# Changing a minibinder's side chains against a MerR-family regulator

The target is a MerR-family DNA-binding transcriptional regulator from Actinomycetes, possibly just one domain of it.

Target sequence: MSISDAAAMAGVTAHTLRYYERVALLDPVAKNEAGRRRFTERDLARIEFISRLRATGMPIRQVRRYVELIRAGEHTEPERIALLEAHRLTVKTRLAEIQASLDTIDSKIANYRTKRVRRIS

Starting binder: MSPEVRRVLRQMRELERDFLEALRRAIRSGNARGVEYLVEYYRQPSRTLMRMLLRAVLRENGVDVD

This is the structural model for those sequences.
């Protein structure tokens, strides 16, 4: 598939995919006879996972480390697990922060509704 | 104890449990780099939950922190 198709399927821009290639987050992508990139399903799966890690706040340096571990082979799986477990802790805490913010918003809405009811009555 | 304080304390206990479980697994397997990642990454979520706890306690005592 083309770079435009791969970007759309992964929910990122073509600019982002070229950036991922430039910083070595992707394996070199095969080119067709016209010199245009042809992304495979394996390429897409990695792009989607990298994008998910980035969207949940993993710094690019740590994403690159994860990819380096994949390239090094199966023996690095314990390191990869630990890295993802560490990131999971961060993501769970961000979810807690978002929930607390929503609770604050709900309280403000309720307070405004109470003020309007009192003023009309 | 307010429901908000109770909720944050539960979240702190869960974070600690998950961290120690992951840490124990890394130590048992001789995964020194895994230990390094876990220790480094634990700092930020731990600080975040401590800050949330402080705010919850202050709110429970009538202090506006928003």
């Amino acid at each position: 598939m083309s770079i435009s198709d791969a970007a759309a399927m992964a929910g990122v821009t073509a600019h982002t995919l070229r950036y991922y290639e430039r910083v070595a987050l992707l394996d070199p992508v095969a080119k067709n006879e016209a010199g245009r990139r042809r992304f495979t399903e394996r390429d897409l799966a990695r792009i989607e996972f990298i994008s998910r890690l980035r969207a949940t706040g993993m710094p690019i340096r740590q994403v690159r480390r994860y990819v380096e571990l994949i390239r090094a082979g199966e023996h690095t799986e314990p390191e990869r697990i630990a890295l993802l477990e560490a990131h999971r802790l961060t993501v769970k805490t961000r979810l807690a922060e978002i929930q607390a913010s929503l609770d604050t918003i709900d309280s403000k809405i309720a307070n405004y509704r109470t003020k309007r009811v009192r003023r009309i009555s | 104890m307010s429901p908000e304080v109770r909720r944050v304390l539960r979240q702190m206990r869960e974070l600690e449990r998950d961290f120690l479980e992951a840490l124990r697994r890394a130590i048992r397997s001789g995964n020194a780099r895994g230990v390094e990642y876990l220790v480094e990454y634990y700092r930020q979520p731990s600080r975040t939950l401590m800050r949330m706890l402080l705010r919850a306690v202050l709110r429970e005592n009538g202090v506006d922190v928003d």

Nothing here was measured in a lab: both the structures and the outcomes are computational predictions.

## Mutant 1: Q11N

With Q11N, the binder is predicted to hold the target about as tightly as before. In its first helix, glutamine and the shorter asparagine both just graze target A96, so there seems little to gain or lose. The starting design remains the incumbent.

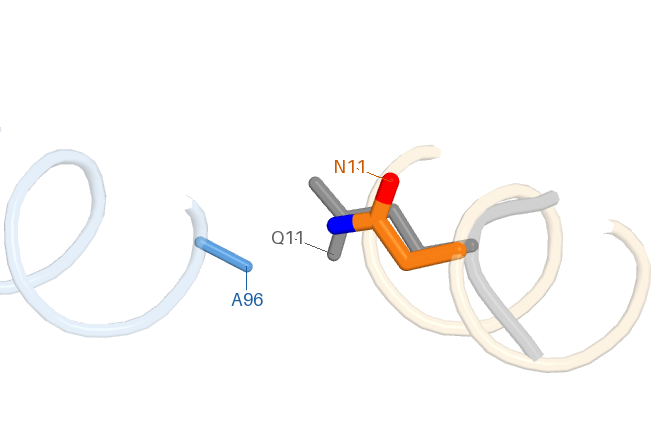
Q11N beside target A96, with the old side chain in gray, the new one in orange and the target in blue. Throughout, dashed lines are the polar contacts of just the one model drawn; some don't hold up in repeat predictions, and the text doesn't count them.

## Mutant 2: D18Q and L38V

D18Q with L38V — predicted call: worse. In the incumbent, D18 in helix 1 forms salt bridges with target R88 and K92, while L38 in helix 2 rests against target E85 and A86. The mutant cannot be placed reliably on the target, so its contacts are unknown. Losing the charge, shortening the leucine or both could be responsible, and neither change is kept.

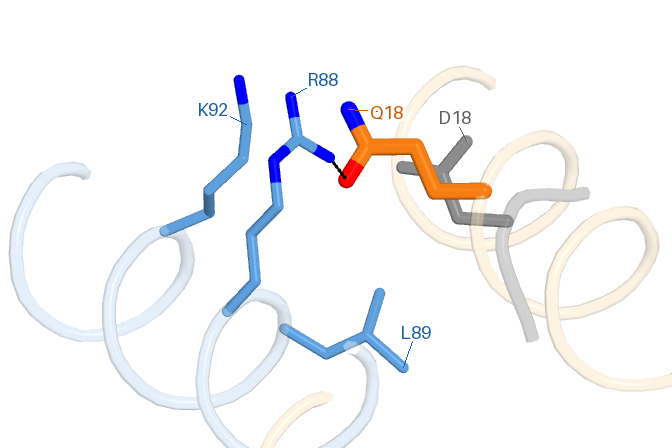
D18Q with target R88, L89 and K92.

## Mutant 3: P45N and T48I

P45N and T48I on the binder: predicted binding is far up on the incumbent. In helix 2, P45 lies against target L89, T90 and T93. Asparagine gives up L89 but hydrogen-bonds to both threonines, and removing a proline may also relax the helix. Binder I48 covers target T93 and E97 as threonine does, with more nonpolar surface.

Elsewhere, binder R7 gains contact with target Q99, Q11 settles on target A96, and E14 forms a salt bridge with target K92. Binder Y41 loses its packing against target Q62, and R51 its salt bridge with target E97. The credit cannot be divided between the changes, and both enter the new incumbent.

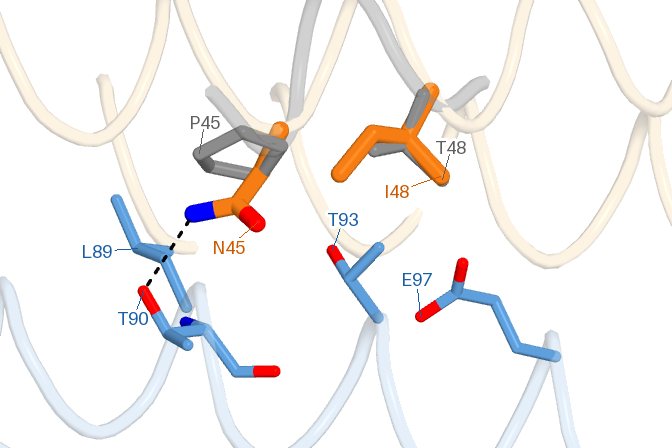
P45N and T48I with target L89, T90, T93 and E97.

## Mutant 4: G34A

With G34A, the binder is expected to bind far less tightly. G34 in helix 2 only brushes target A82, and the alanine version yields no trustworthy complex. An added methyl may disturb a close approach between the helices, though no modelled contact confirms that. Glycine stays.

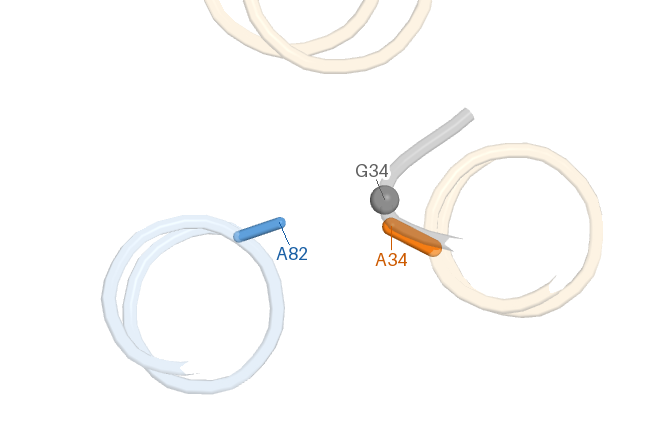
G34A beside target A82.

## Mutant 5: R24A and N31A

R24A with N31A — predicted call: better. Binder position 24 in helix 1 makes no lasting target contact as either residue. In the loop, A31 loses asparagine's hydrogen bond to the backbone of target P78 but still leans on that proline, now joined by binder S29. The hydrogen bond thus looks dispensable, although either change could supply the gain. Both are carried forward.

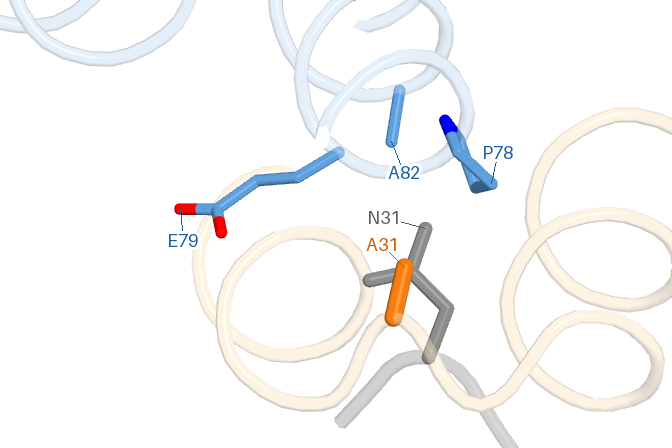
N31A with target P78, E79 and A82.

## Mutant 6: L15M

L15M on the binder: predicted binding is about level with the incumbent. Either side chain reaches from helix 1 to target L89, suggesting that these similarly sized hydrophobic residues do the same job. Leucine is retained.

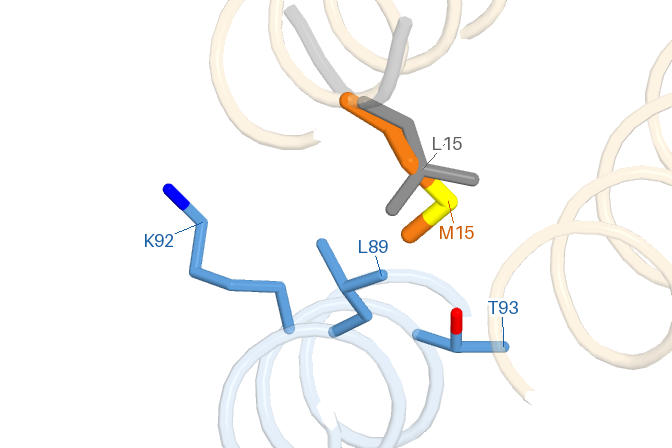
L15M with target L89, K92 and T93.

## Mutant 7: R25Q and L38A

With R25Q and L38A, the binder is predicted to bind much more weakly. Both original residues meet target E85: R25 in helix 1 through a salt bridge, and L38 through packing that extends to target A86. The mutant has no dependable bound structure. Removing both charge and bulk plausibly undermines this patch, and the incumbent stands.

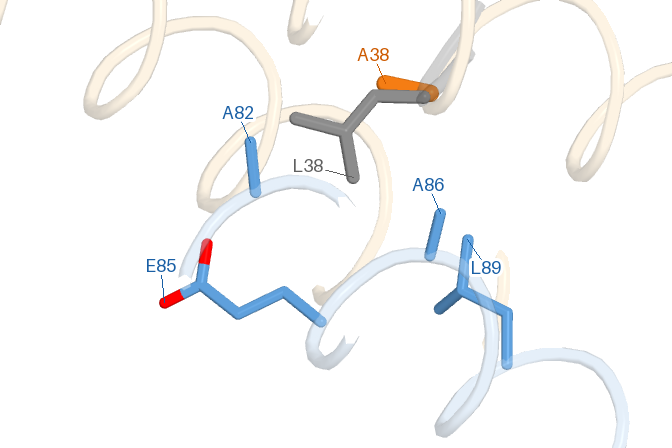
L38A with target A82, E85, A86 and L89.

## Mutant 8: R7E and R25A

R7E with R25A — predicted call: worse. In helix 1, R7 lies along target Q99 and pairs with target D103, while R25 pairs with target E85. Neither replacement keeps a steady contact. These target acids appear to favor positive partners, though the cost of each change is not separated. Both arginines stay.

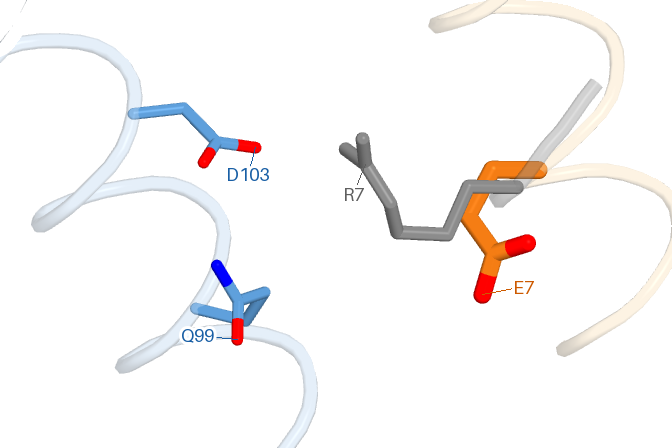
R7E with target Q99 and D103.

## Mutant 9: Q11R and E14A

Q11R and E14A on the binder: predicted binding is far down on the incumbent. R11 touches target A96 just as glutamine does, but A14 loses the salt bridge to target K92. Together they also make helix 1 more positive near that lysine, which may add to the penalty. Neither is kept.

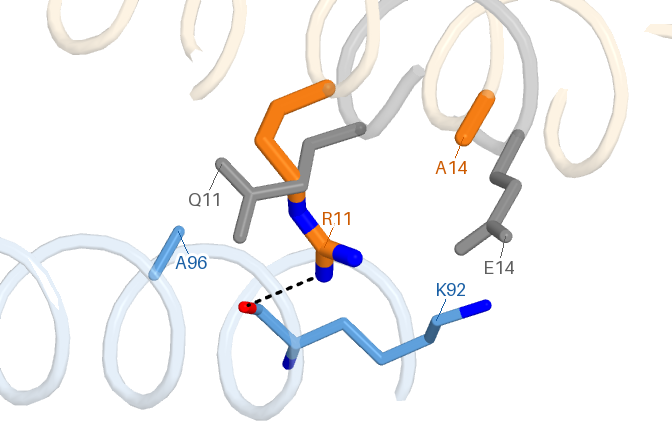
Q11R and E14A with target K92 and A96.

## Mutant 10: N45D

With N45D, the binder's computed grip is far weaker. The incumbent's N45 hydrogen-bonds to target T90 and sits against T90 and T93; with aspartate, no reliable arrangement emerges. Aspartate is nearly the same size, but its side chain is charged and cannot donate a hydrogen bond. The likely lesson is that these threonines prefer a neutral polar partner, and N45 stays.

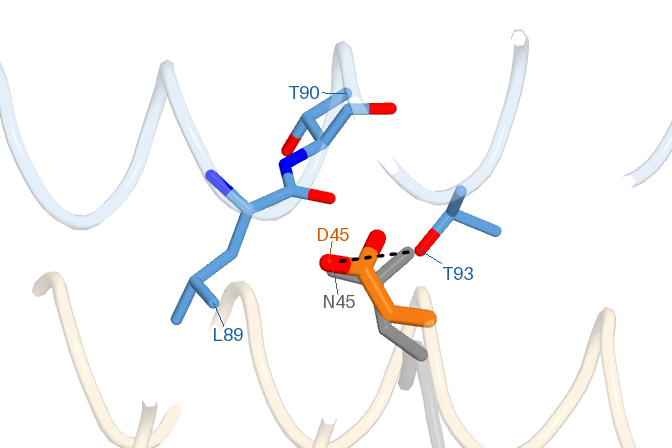
N45D with target L89, T90 and T93.

## Mutant 11: G34A and Y41E

G34A with Y41E — predicted call: worse. Binder A34 presses on target E79, where glycine only skims E79 and A82. Further along helix 2, E41 keeps tyrosine's contact with target A86 and adds hydrogen bonds to target Q62 and T90. These added contacts do not explain the decline. G34A is the natural suspect, given its result alone, and the effect of Y41E remains unresolved. Both are dropped.

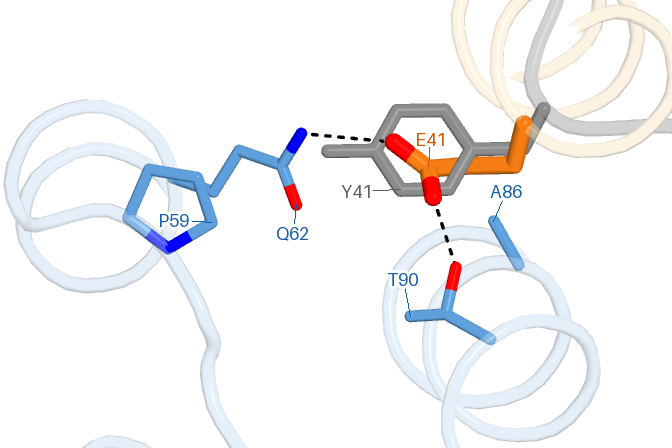
Y41E with target P59, Q62, A86 and T90.

## Mutant 12: R7F and A31E

R7F and A31E on the binder: predicted binding is down against the incumbent. F7 lies on target A96 and Q99 but forfeits the salt bridge to target D103. E31 keeps target P78 and also meets target E79, bringing negative charges together, while binder S29 loses its hold on P78. Either electrostatic cost could outweigh the new packing, and the incumbent is unchanged.

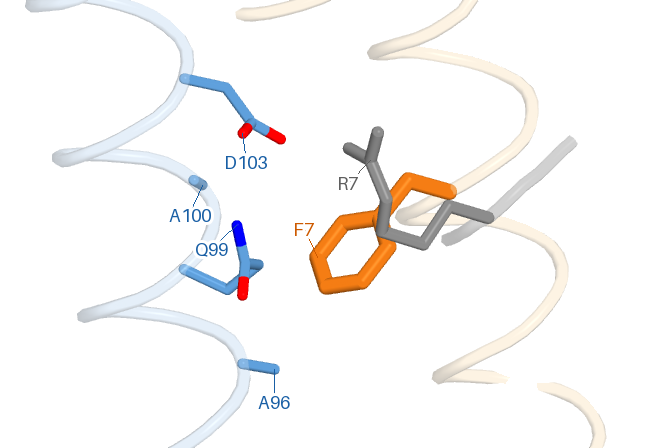
R7F with target A96, Q99, A100 and D103.

## Mutant 13: Y41A

With Y41A, the binder is predicted to bind more tightly. Alanine preserves the contact with target A86 and adds no new ones, so contacts alone do not explain the gain. Perhaps the tyrosine ring is more bulk than this spot comfortably holds. This mutant becomes the incumbent.

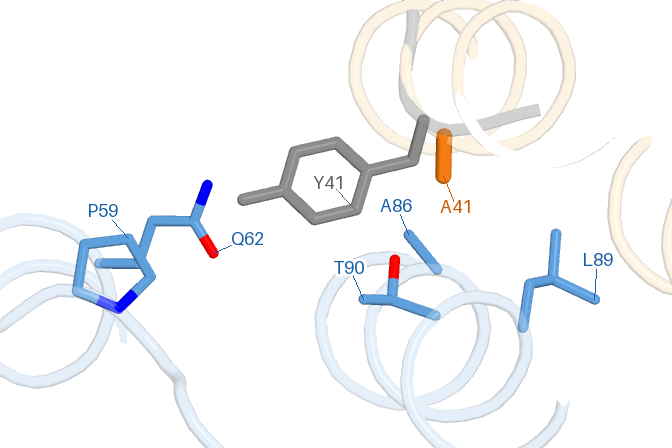
Y41A with target P59, Q62, A86, L89 and T90.

## Mutant 14: L38F and M52F

L38F with M52F — predicted call: far worse. In the incumbent's second helix, L38 fits against target E85 and A86, and M52 against target A96 and E97. The mutant's placement is too uncertain to read contacts from. A rigid aromatic ring may fit poorly at either site, and neither change is adopted.

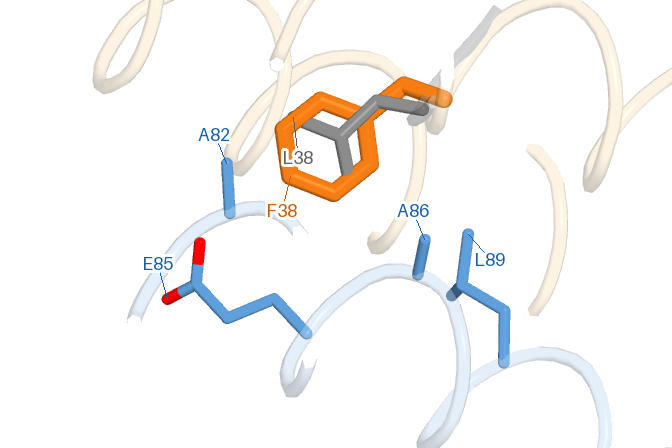
L38F with target A82, E85, A86 and L89.

## Mutant 15: L38Q and Y42Q

L38Q and Y42Q on the binder: predicted binding falls far below the incumbent's. Q38 keeps target A86 and hydrogen-bonds to the backbone of target A82, but lets go of E85. Q42 loses tyrosine's faint contact with target L89.

Binder L15 and F19 also come off L89, while A31 picks up target E79 and D66 reaches target K108. These outlying gains seem a poor trade for the hydrophobic center, and both changes are discarded.

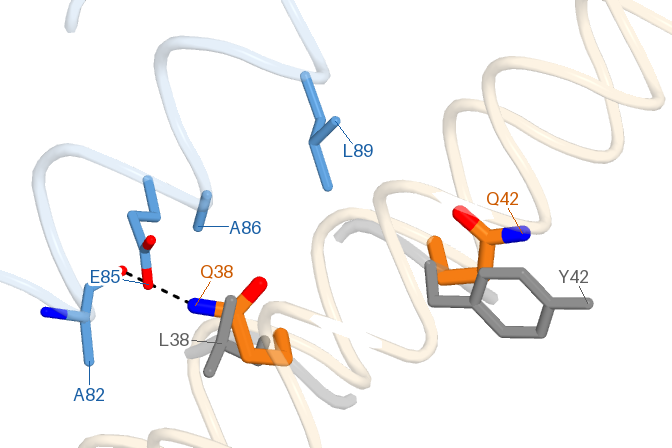
L38Q and Y42Q with target A82, E85, A86 and L89.

## Mutant 16: A22K and L38I

With A22K and L38I, the binder is expected to hold on far less tightly. In helix 1, K22 extends alanine's contact with target E85 to L89, but puts a positive charge near target R88. I38 keeps target E85 and A86 and adds A82.

Binder D18 gains target L89 and Y37 gains target A82, yet binder F19 leaves L89 and E14 loses its salt bridge to target K92. Repulsion or isoleucine's different branching may be shifting the interface. The incumbent stands.

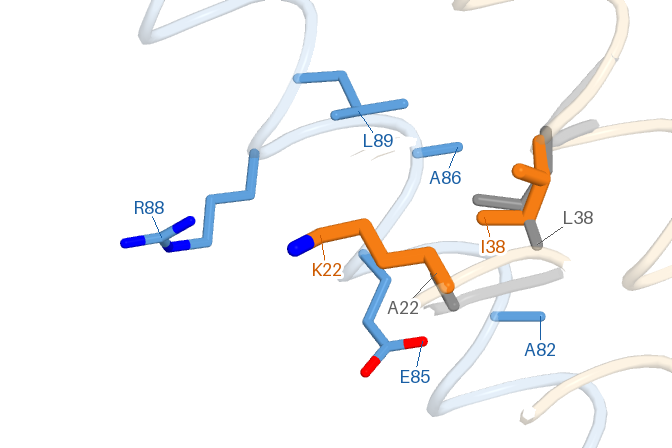
L38I and A22K with target A82, E85, A86, R88 and L89.

## Mutant 17: S29D

S29D — predicted call: no real difference. At the end of binder helix 1, serine and aspartate both rest on target P78, and the added charge finds no partner. Serine stays.

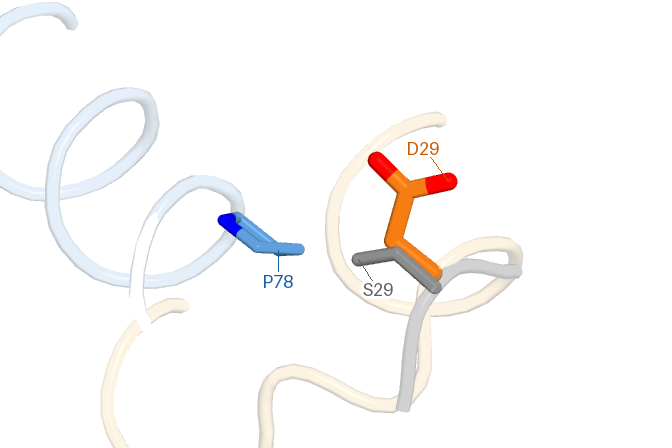
S29D beside target P78.

## The resulting design

The best design overall is mutant 13, carrying R24A, N31A, Y41A, P45N and T48I. It is predicted to bind far better than the start, with a confidently modelled interface.

Final binder: MSPEVRRVLRQMRELERDFLEALARAIRSGAARGVEYLVEAYRQNSRILMRMLLRAVLRENGVDVD

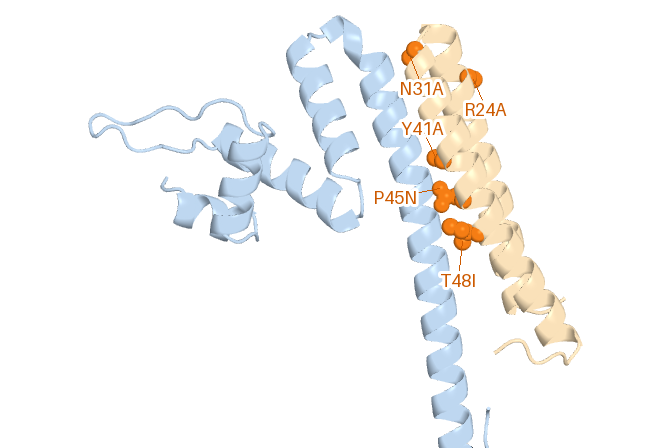
The whole final complex, with the target in pale blue, the binder in pale orange and side chains that differ from the start as orange spheres.

## What this target wants from a binder

Along binder helix 2, the predictions favor neutral, hydrogen-bonding N45 against target T90 and T93, together with nonpolar I48 against target T93 and E97. They also favor a small alanine at 41 and glycine at 34. Leucine is the safest choice at 38: every replacement fares worse, although each comes with a second change. Binder L15 and F19 give target L89 hydrophobic cover, and methionine serves about equally at 15.

Around that center, the predictions favor matched charges: binder R7 with target D103, R25 with target E85, E14 with target K92, and D18 with target R88 and K92. Support for these also comes from paired changes. Near target P78, binder A31 does well in combination with A24, and position 29 accepts serine or aspartate.

The clearest things to avoid in the binder are aspartate at 45 and alanine at 34. The predictions also disfavor combinations that break salt bridges, bring like charges near target E79 or R88, or uncover target L89, even when they add contacts elsewhere.